Student: The target is molybdopterin-guanine dinucleotide biosynthesis protein B from Bacillales, with this sequence: MAMGKHCPVLQIVGYKGSGKTTLMEKLIHTASQKGLRVASIKHHGHGGPPEPFHTDSDRHAHAGSVIAAVEGNGVLQLQAKQTENWNLVDLIDFYQFFQPDIIFVEGYKHTNYPKVVLLRTEEDKTLFQICETIICSISENNAEAAAQNVPHFSKAQEPEYLAYLLKKVGEYYELF

The starting minibinder, of 72 residues, is: RKSFRELMDLMYKSPEKREIVEKMMERFPDIPESVILAIFVLKMLDAQNRGLDLEKVDYEKLLTEFFEEMQQ

In silico complex, binder last:
Amino acid sequence: MAMGKHCPVLQIVGYKGSGKTTLMEKLIHTASQKGLRVASIKHHGHGGPPEPFHTDSDRHAHAGSVIAAVEGNGVLQLQAKQTENWNLVDLIDFYQFFQPDIIFVEGYKHTNYPKVVLLRTEEDKTLFQICETIICSISENNAEAAAQNVPHFSKAQEPEYLAYLLKKVGEYYELF
Amino acid sequence: RKSFRELMDLMYKSPEKREIVEKMMERFPDIPESVILAIFVLKMLDAQNRGLDLEKVDYEKLLTEFFEEMQQ
């Protein structure tokens, strides 16, 4: 397998309370129902490490292990620390060991993968200035929130935007 | 200092490291190759972060100890 190649990636970006986690869950479910091997990554935007697992691997990490793991019935829980923050490119490369068909990424709004933007209010349109490679936007209203000639959906149009997102990310990578 | 991708490439290009992976698969038949490879590159990254010479690290020992502990 060629190194540096990765499966399709779709980012879900938006400010707190925009519904990112809900959309993540629905995308994961929809892609899994289509038979895809789905992986996910979330950026922890509030300082400090993510919430612990409360498992033996967590106890090893607290004791000072920089890499700790526990496995049971095919479920691996892994913690890996390093001095610098993990960057998204490295995380995506790491994920390829597990051969996912698609990775959904919650956050990392300054990176340049295809993304959907969730808008709470008109103030959130600043995301169009920050983010690149936007394939659509979603908001509570059908208002004229869309910019830059990308489709815009209301949250009431869930079947439409779920289908659109999976179709567009597949087209972007020339796959499924 | 090597990037994560460069460490992955170094692992894949090395016949010695490939032999270590094969030994781990034999010793730990219930652990998928993907997990062995993933932990291997993480151990290389950790060694690099500690300033160790990547060519002098005993990866066979490190991986054996890690997977023995993981399965207890």

Where do they meet?

Tutor: All structures and binding effects here are computed rather than measured. The target offers a hydrophobic surface formed by helical Phe94, Phe97 and Phe98, loop residue Trp86, and strand residues including Ile67, Ala69 and Leu78, with acidic Asp90 and Asp93 alongside. Binder helix 1 lies on the helical side, helix 4 meets a strand, and helix 3 spans both regions.

Student: Imagine the starting binder with only F66I. How does its affinity compare?

Tutor: Far lower, the prediction says. Binder Phe66, in helix 4, rests against target Ile67 and Ala69, whereas this design cannot be placed reliably. Branched isoleucine may be a poor substitute for a flat ring. The start remains the parent sequence.

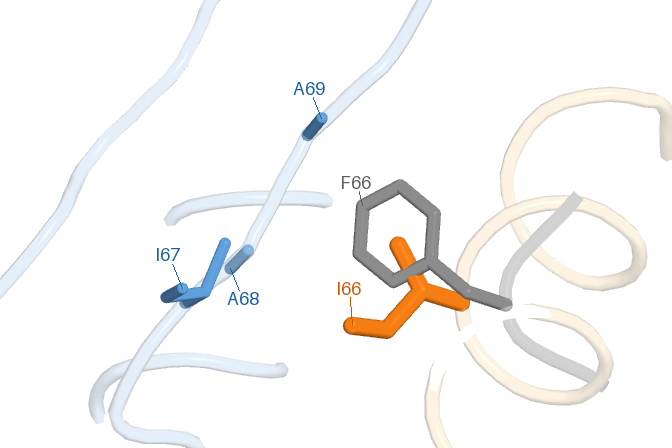
F66I near target Ile67, Ala68 and Ala69, with the old side chain gray, the new one orange and target residues blue. Each close-up shows one of several predicted models, with close polar atoms joined by dashes; a bond that most other predictions lack is treated as absent in the text.

Student: Do S34N and K43H make it a weaker binder?

Tutor: No, a stronger one is predicted, and this becomes the parent sequence. In binder helix 3, Ser34 touches target Phe98, while Asn34 instead hydrogen-bonds to the backbone of target Phe97. Binder His43 keeps the lysine's contact with target Ile67, and binder Tyr12 loses Phe97. The longer amide's hydrogen bond may explain the gain, but neither change is tested alone.

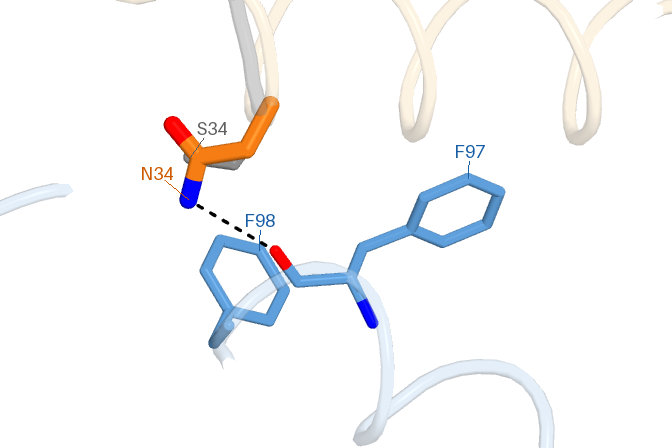
S34N beside target Phe97 and Phe98.

Student: Where does D9E stand relative to the parent sequence?

Tutor: About level in predicted binding, so it is not kept. Binder Asp9, in helix 1, touches target loop residue Met3, while glutamate finds no lasting partner. That contact seems dispensable.

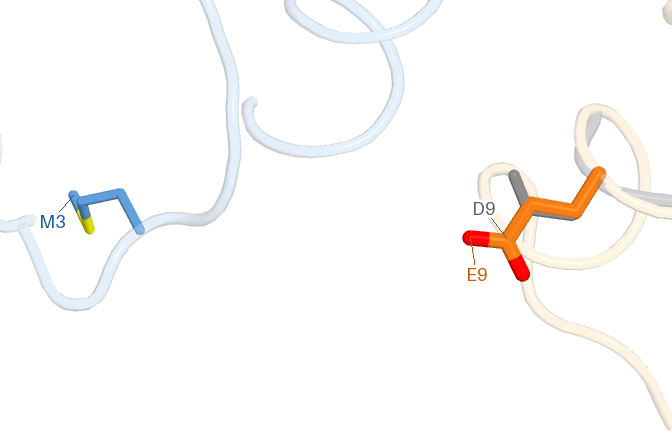
D9E near target Met3.

Student: Would F4L with M70H help or hurt the interaction?

Tutor: They are expected to hurt. In binder helix 1, Leu4 keeps target Asp90, Asp93 and Phe94 and adds a backbone hydrogen bond to Asp90, but loses Trp86. In helix 4, His70 stays against target Ala69 and hydrogen-bonds to its backbone. Elsewhere, binder Val41 gains target Phe94 and binder Phe66 loses target Ala68. Uncovering the tryptophan may outweigh the gains, though either change could be responsible.

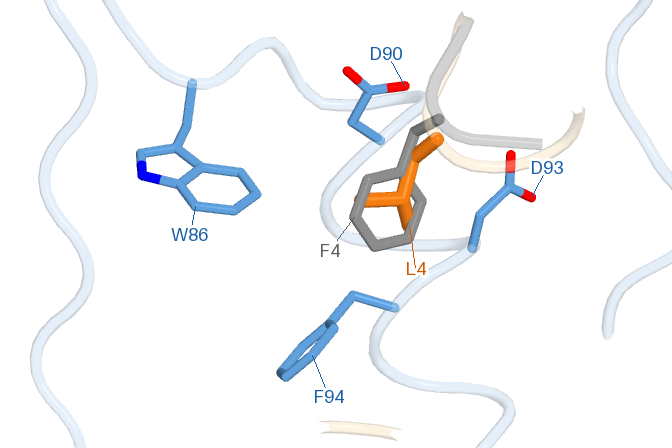
F4L among target Trp86, Asp90, Asp93 and Phe94.

Student: Suppose the parent sequence carries L45F and F66L. What happens to affinity?

Tutor: Predicted affinity is lower. Binder Phe45, in helix 3, retains target Trp86 and reaches Asp90, which also gains a salt bridge from binder Arg1. Binder Leu66 holds target Ile67 and Ala69 but not Ala68. Binder Met8, Met11 and Ile39 lose target Asp93, Phe97 and Leu78, respectively, suggesting that the pair shifts how the binder sits.

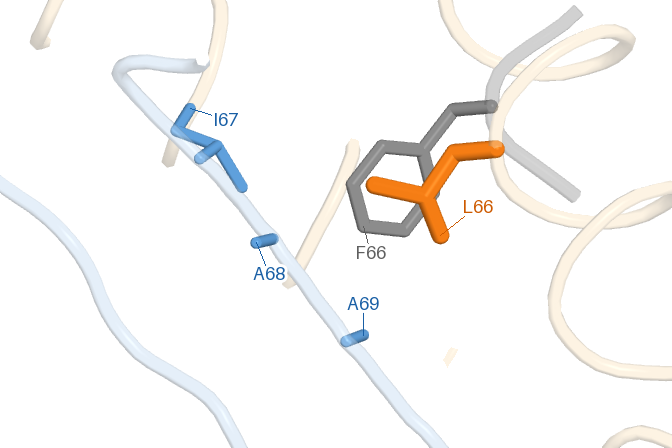
F66L beside target Ile67, Ala68 and Ala69.

Student: Do F4Y and E69L weaken binding?

Tutor: Yes, greatly in the prediction, with no dependable bound arrangement. In the parent sequence, binder Phe4 nestles against target Trp86 and Phe94, and binder Glu69, in helix 4, hydrogen-bonds to target His60. Tyrosine's hydroxyl may fit poorly, and leucine's side chain cannot make that bond, but their effects cannot be separated.

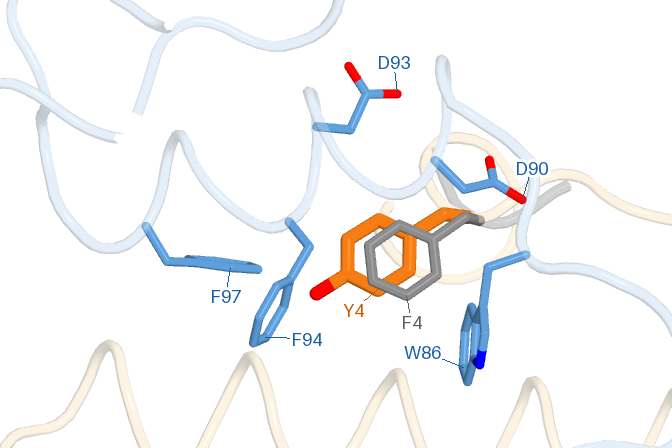
F4Y near target Trp86, Asp90, Asp93, Phe94 and Phe97.

Student: Where does the L37V design stand?

Tutor: Far behind the parent sequence in modelled binding. Binder residue 37, in helix 3, still touches target Phe97, but binder Met8 loses target Asp93 and binder Met11 loses Phe97. Valine is shorter and less suited to helices, so it may fail to support helix 1 against the target.

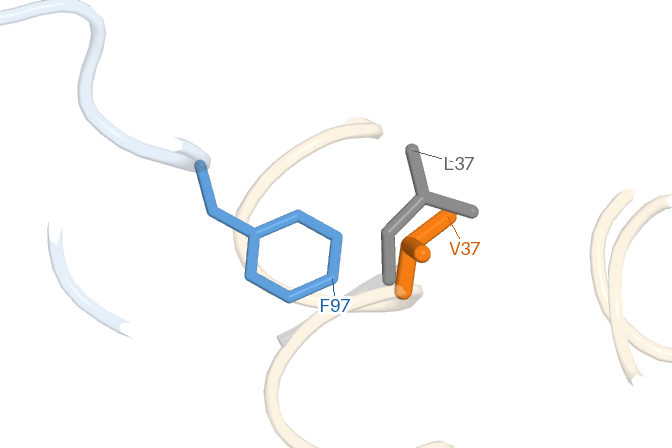
L37V beside target Phe97.

Student: Would E16A help or hurt?

Tutor: Neither, really, by the prediction. This position in binder helix 2 has no persistent target contact with either side chain, and the parent sequence stays.

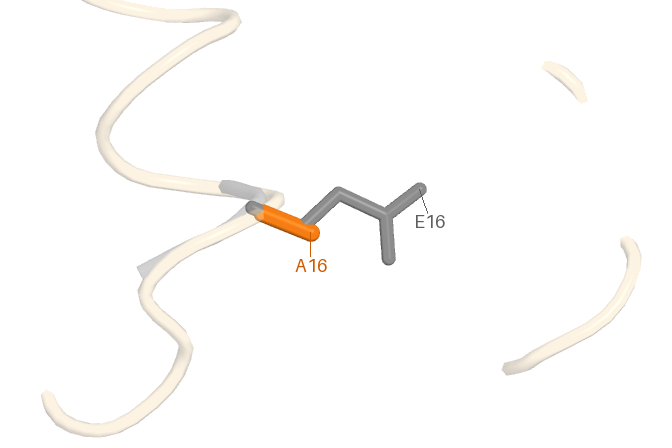
E16A, with no target residue close enough to draw.

Student: Imagine E69P as the only change. How does affinity compare?

Tutor: It is computed to be lower. Binder Pro69 gives up the glutamate's hydrogen bond and packing with target His60, and binder Met8 loses target Asp93. Proline lacks a backbone amide hydrogen, so it may also distort the end of helix 4.

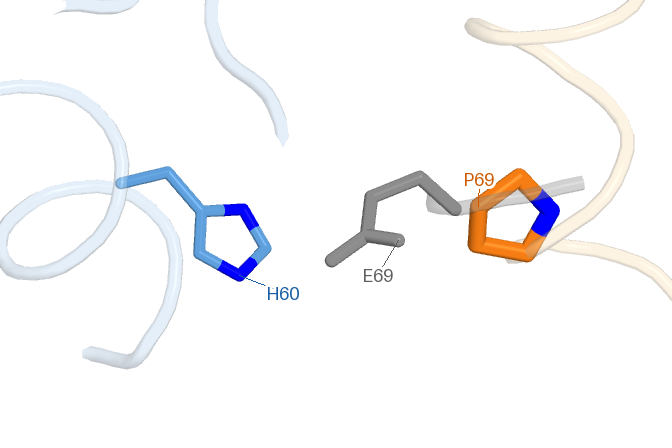
E69P near target His60.

Student: Do A38E and N49D make a weaker binder?

Tutor: Yes, a much weaker one is predicted, with no trustworthy placement. Both lie in binder helix 3, where Ala38 tucks among target Phe94, Phe97 and Phe98, and Asn49 only grazes target Gln82. Forcing a larger, charged group among those rings is the likelier problem, though the pair cannot establish that.

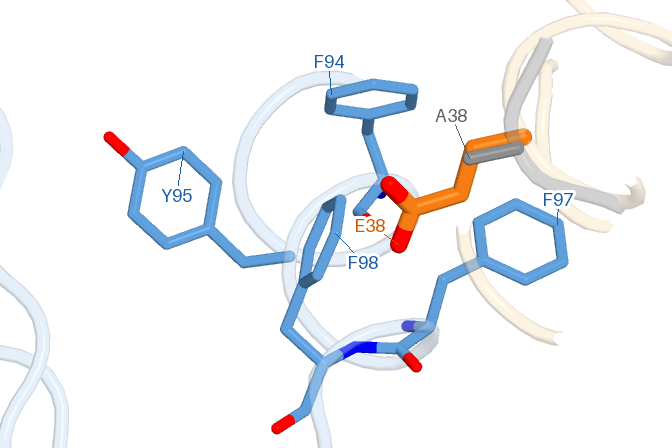
A38E laid onto the parent sequence's pose, among target Phe94, Tyr95, Phe97 and Phe98.

Student: Where does F4M stand against the parent sequence?

Tutor: Ahead in predicted binding, so it is carried forward. Binder Met4 keeps target Trp86, Asp90, Asp93 and Phe94 and adds a backbone hydrogen bond to Asp90, while binder Val41 gains Phe94. The earlier Leu4 design shares those gains but loses Trp86. Flexible, unbranched methionine may allow a closer fit while still reaching the tryptophan.

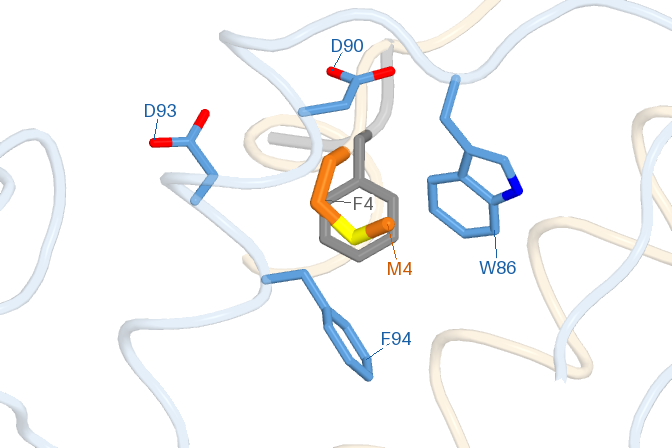
F4M among target Trp86, Asp90, Asp93 and Phe94.

Student: Would R5N with I39Y help or hurt?

Tutor: They are predicted to hurt badly, leaving the complex uncertain. Binder Arg5, in helix 1, forms a salt bridge with target Asp93 that neutral asparagine cannot replace. Binder Ile39, in helix 3, lies against target Leu78, where tyrosine may be too bulky. Either could explain the drop.

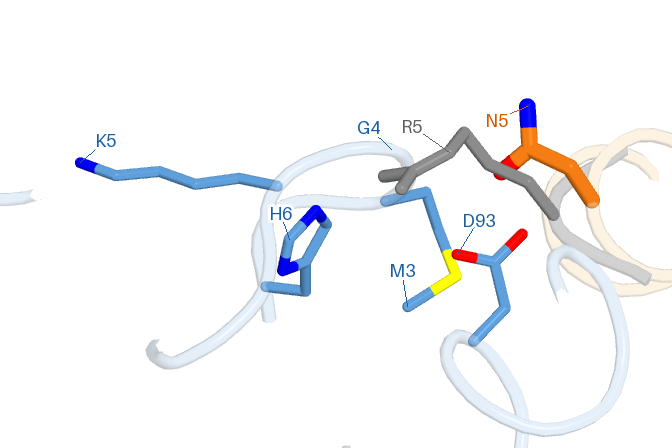
R5N near target Asp93 and Met3 through His6.

Student: Picture the parent sequence with F66H and E69V. How does affinity compare?

Tutor: It is expected to be roughly unchanged, and neither change is kept. Binder His66 retains target Ile67 and Ala68 but loses Ala69. Binder Val69 only brushes target His60, against which the glutamate packs, and binder Met70 gains target Glu71. Histidine may preserve the useful flat ring, and close contact with His60 seems optional here.

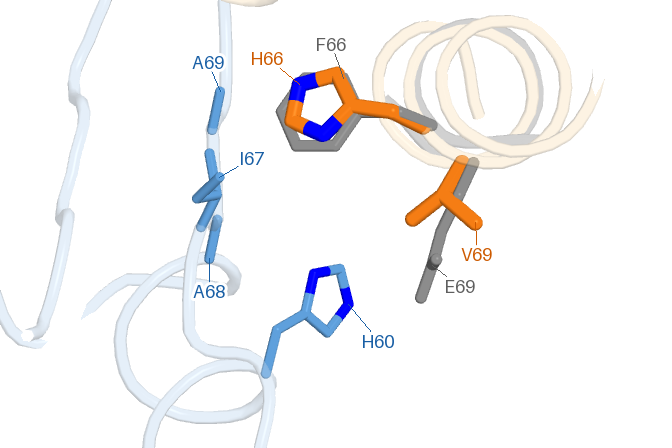
F66H and E69V near target His60, Ile67, Ala68 and Ala69.

Student: Do M4L and V41S weaken binding?

Tutor: Yes, modelled binding is weaker. Binder Leu4 still touches target Asp90 and Phe94 but loses Trp86, Asp93 and the backbone hydrogen bond. In binder helix 3, small, polar Ser41 keeps target Phe97 but loses Phe94. Both plausibly leave the aromatic surface less well covered.

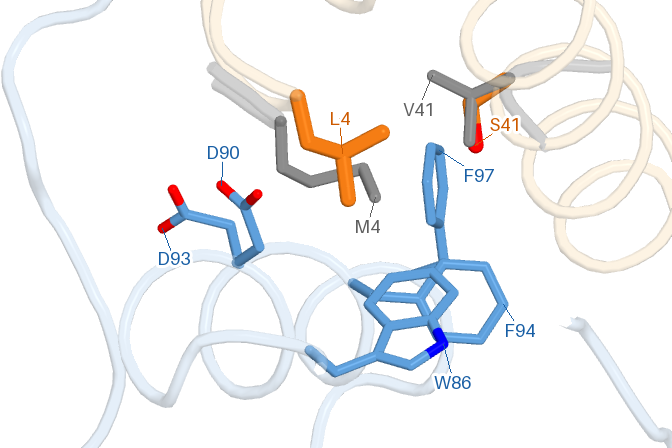
M4L and V41S beside target Trp86, Asp90, Asp93, Phe94 and Phe97.

Student: Where does a design with V41M and L42M stand?

Tutor: Far behind in predicted binding. In binder helix 3, Met41 keeps target Phe97 but loses Phe94, while Met42 keeps target Ile67, Ala80, Trp86 and Phe94 but loses Leu78. Both remain hydrophobic, so shape probably matters, although these losses do not fully explain so large a drop.

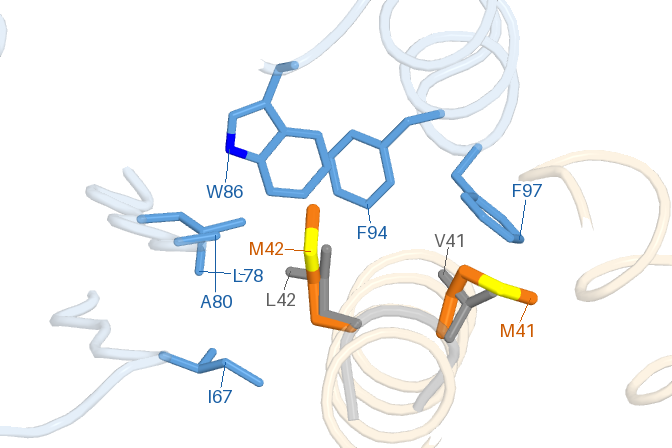
V41M and L42M among target Ile67, Leu78, Ala80, Trp86, Phe94 and Phe97.

Student: Which design is best overall?

Tutor: The one carrying F4M, S34N and K43H, which has a confidently modelled interface and is predicted to bind far better than the start: RKSMRELMDLMYKSPEKREIVEKMMERFPDIPENVILAIFVLHMLDAQNRGLDLEKVDYEKLLTEFFEEMQQ

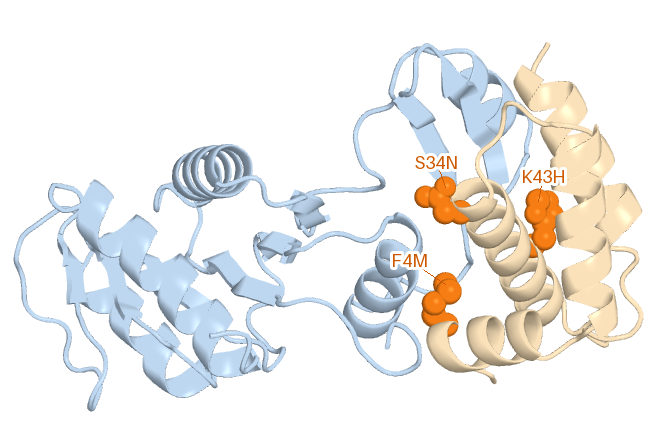
The final complex, with the target pale blue, the binder pale orange, and the side chains changed by F4M, S34N and K43H as orange spheres.

Student: What does this target want from a binder?

Tutor: The predictions favor closely fitted hydrophobic side chains on binder helix 3: Leu37, small Ala38 and Val41 against the target's phenylalanines, with Ile39, Leu42 and Leu45 extending over its strands and Trp86. On helix 1, they favor flexible Met4 reaching target Trp86, positive Arg5 beside target Asp93, and Met8 and Met11 on target Phe97. Binder Asn34 and His43 are favored as a pair, and a flat ring appears to suit binder position 66, while positions 9 and 16 tolerate the changes tried.

They disfavor valine at binder position 37, isoleucine at 66 and proline at 69. Less certainly, because the evidence comes from paired changes, they argue against charge at 38, bulky rings at 39 and 45, leucine or tyrosine at 4, losing Arg5, and reshaping 41 and 42.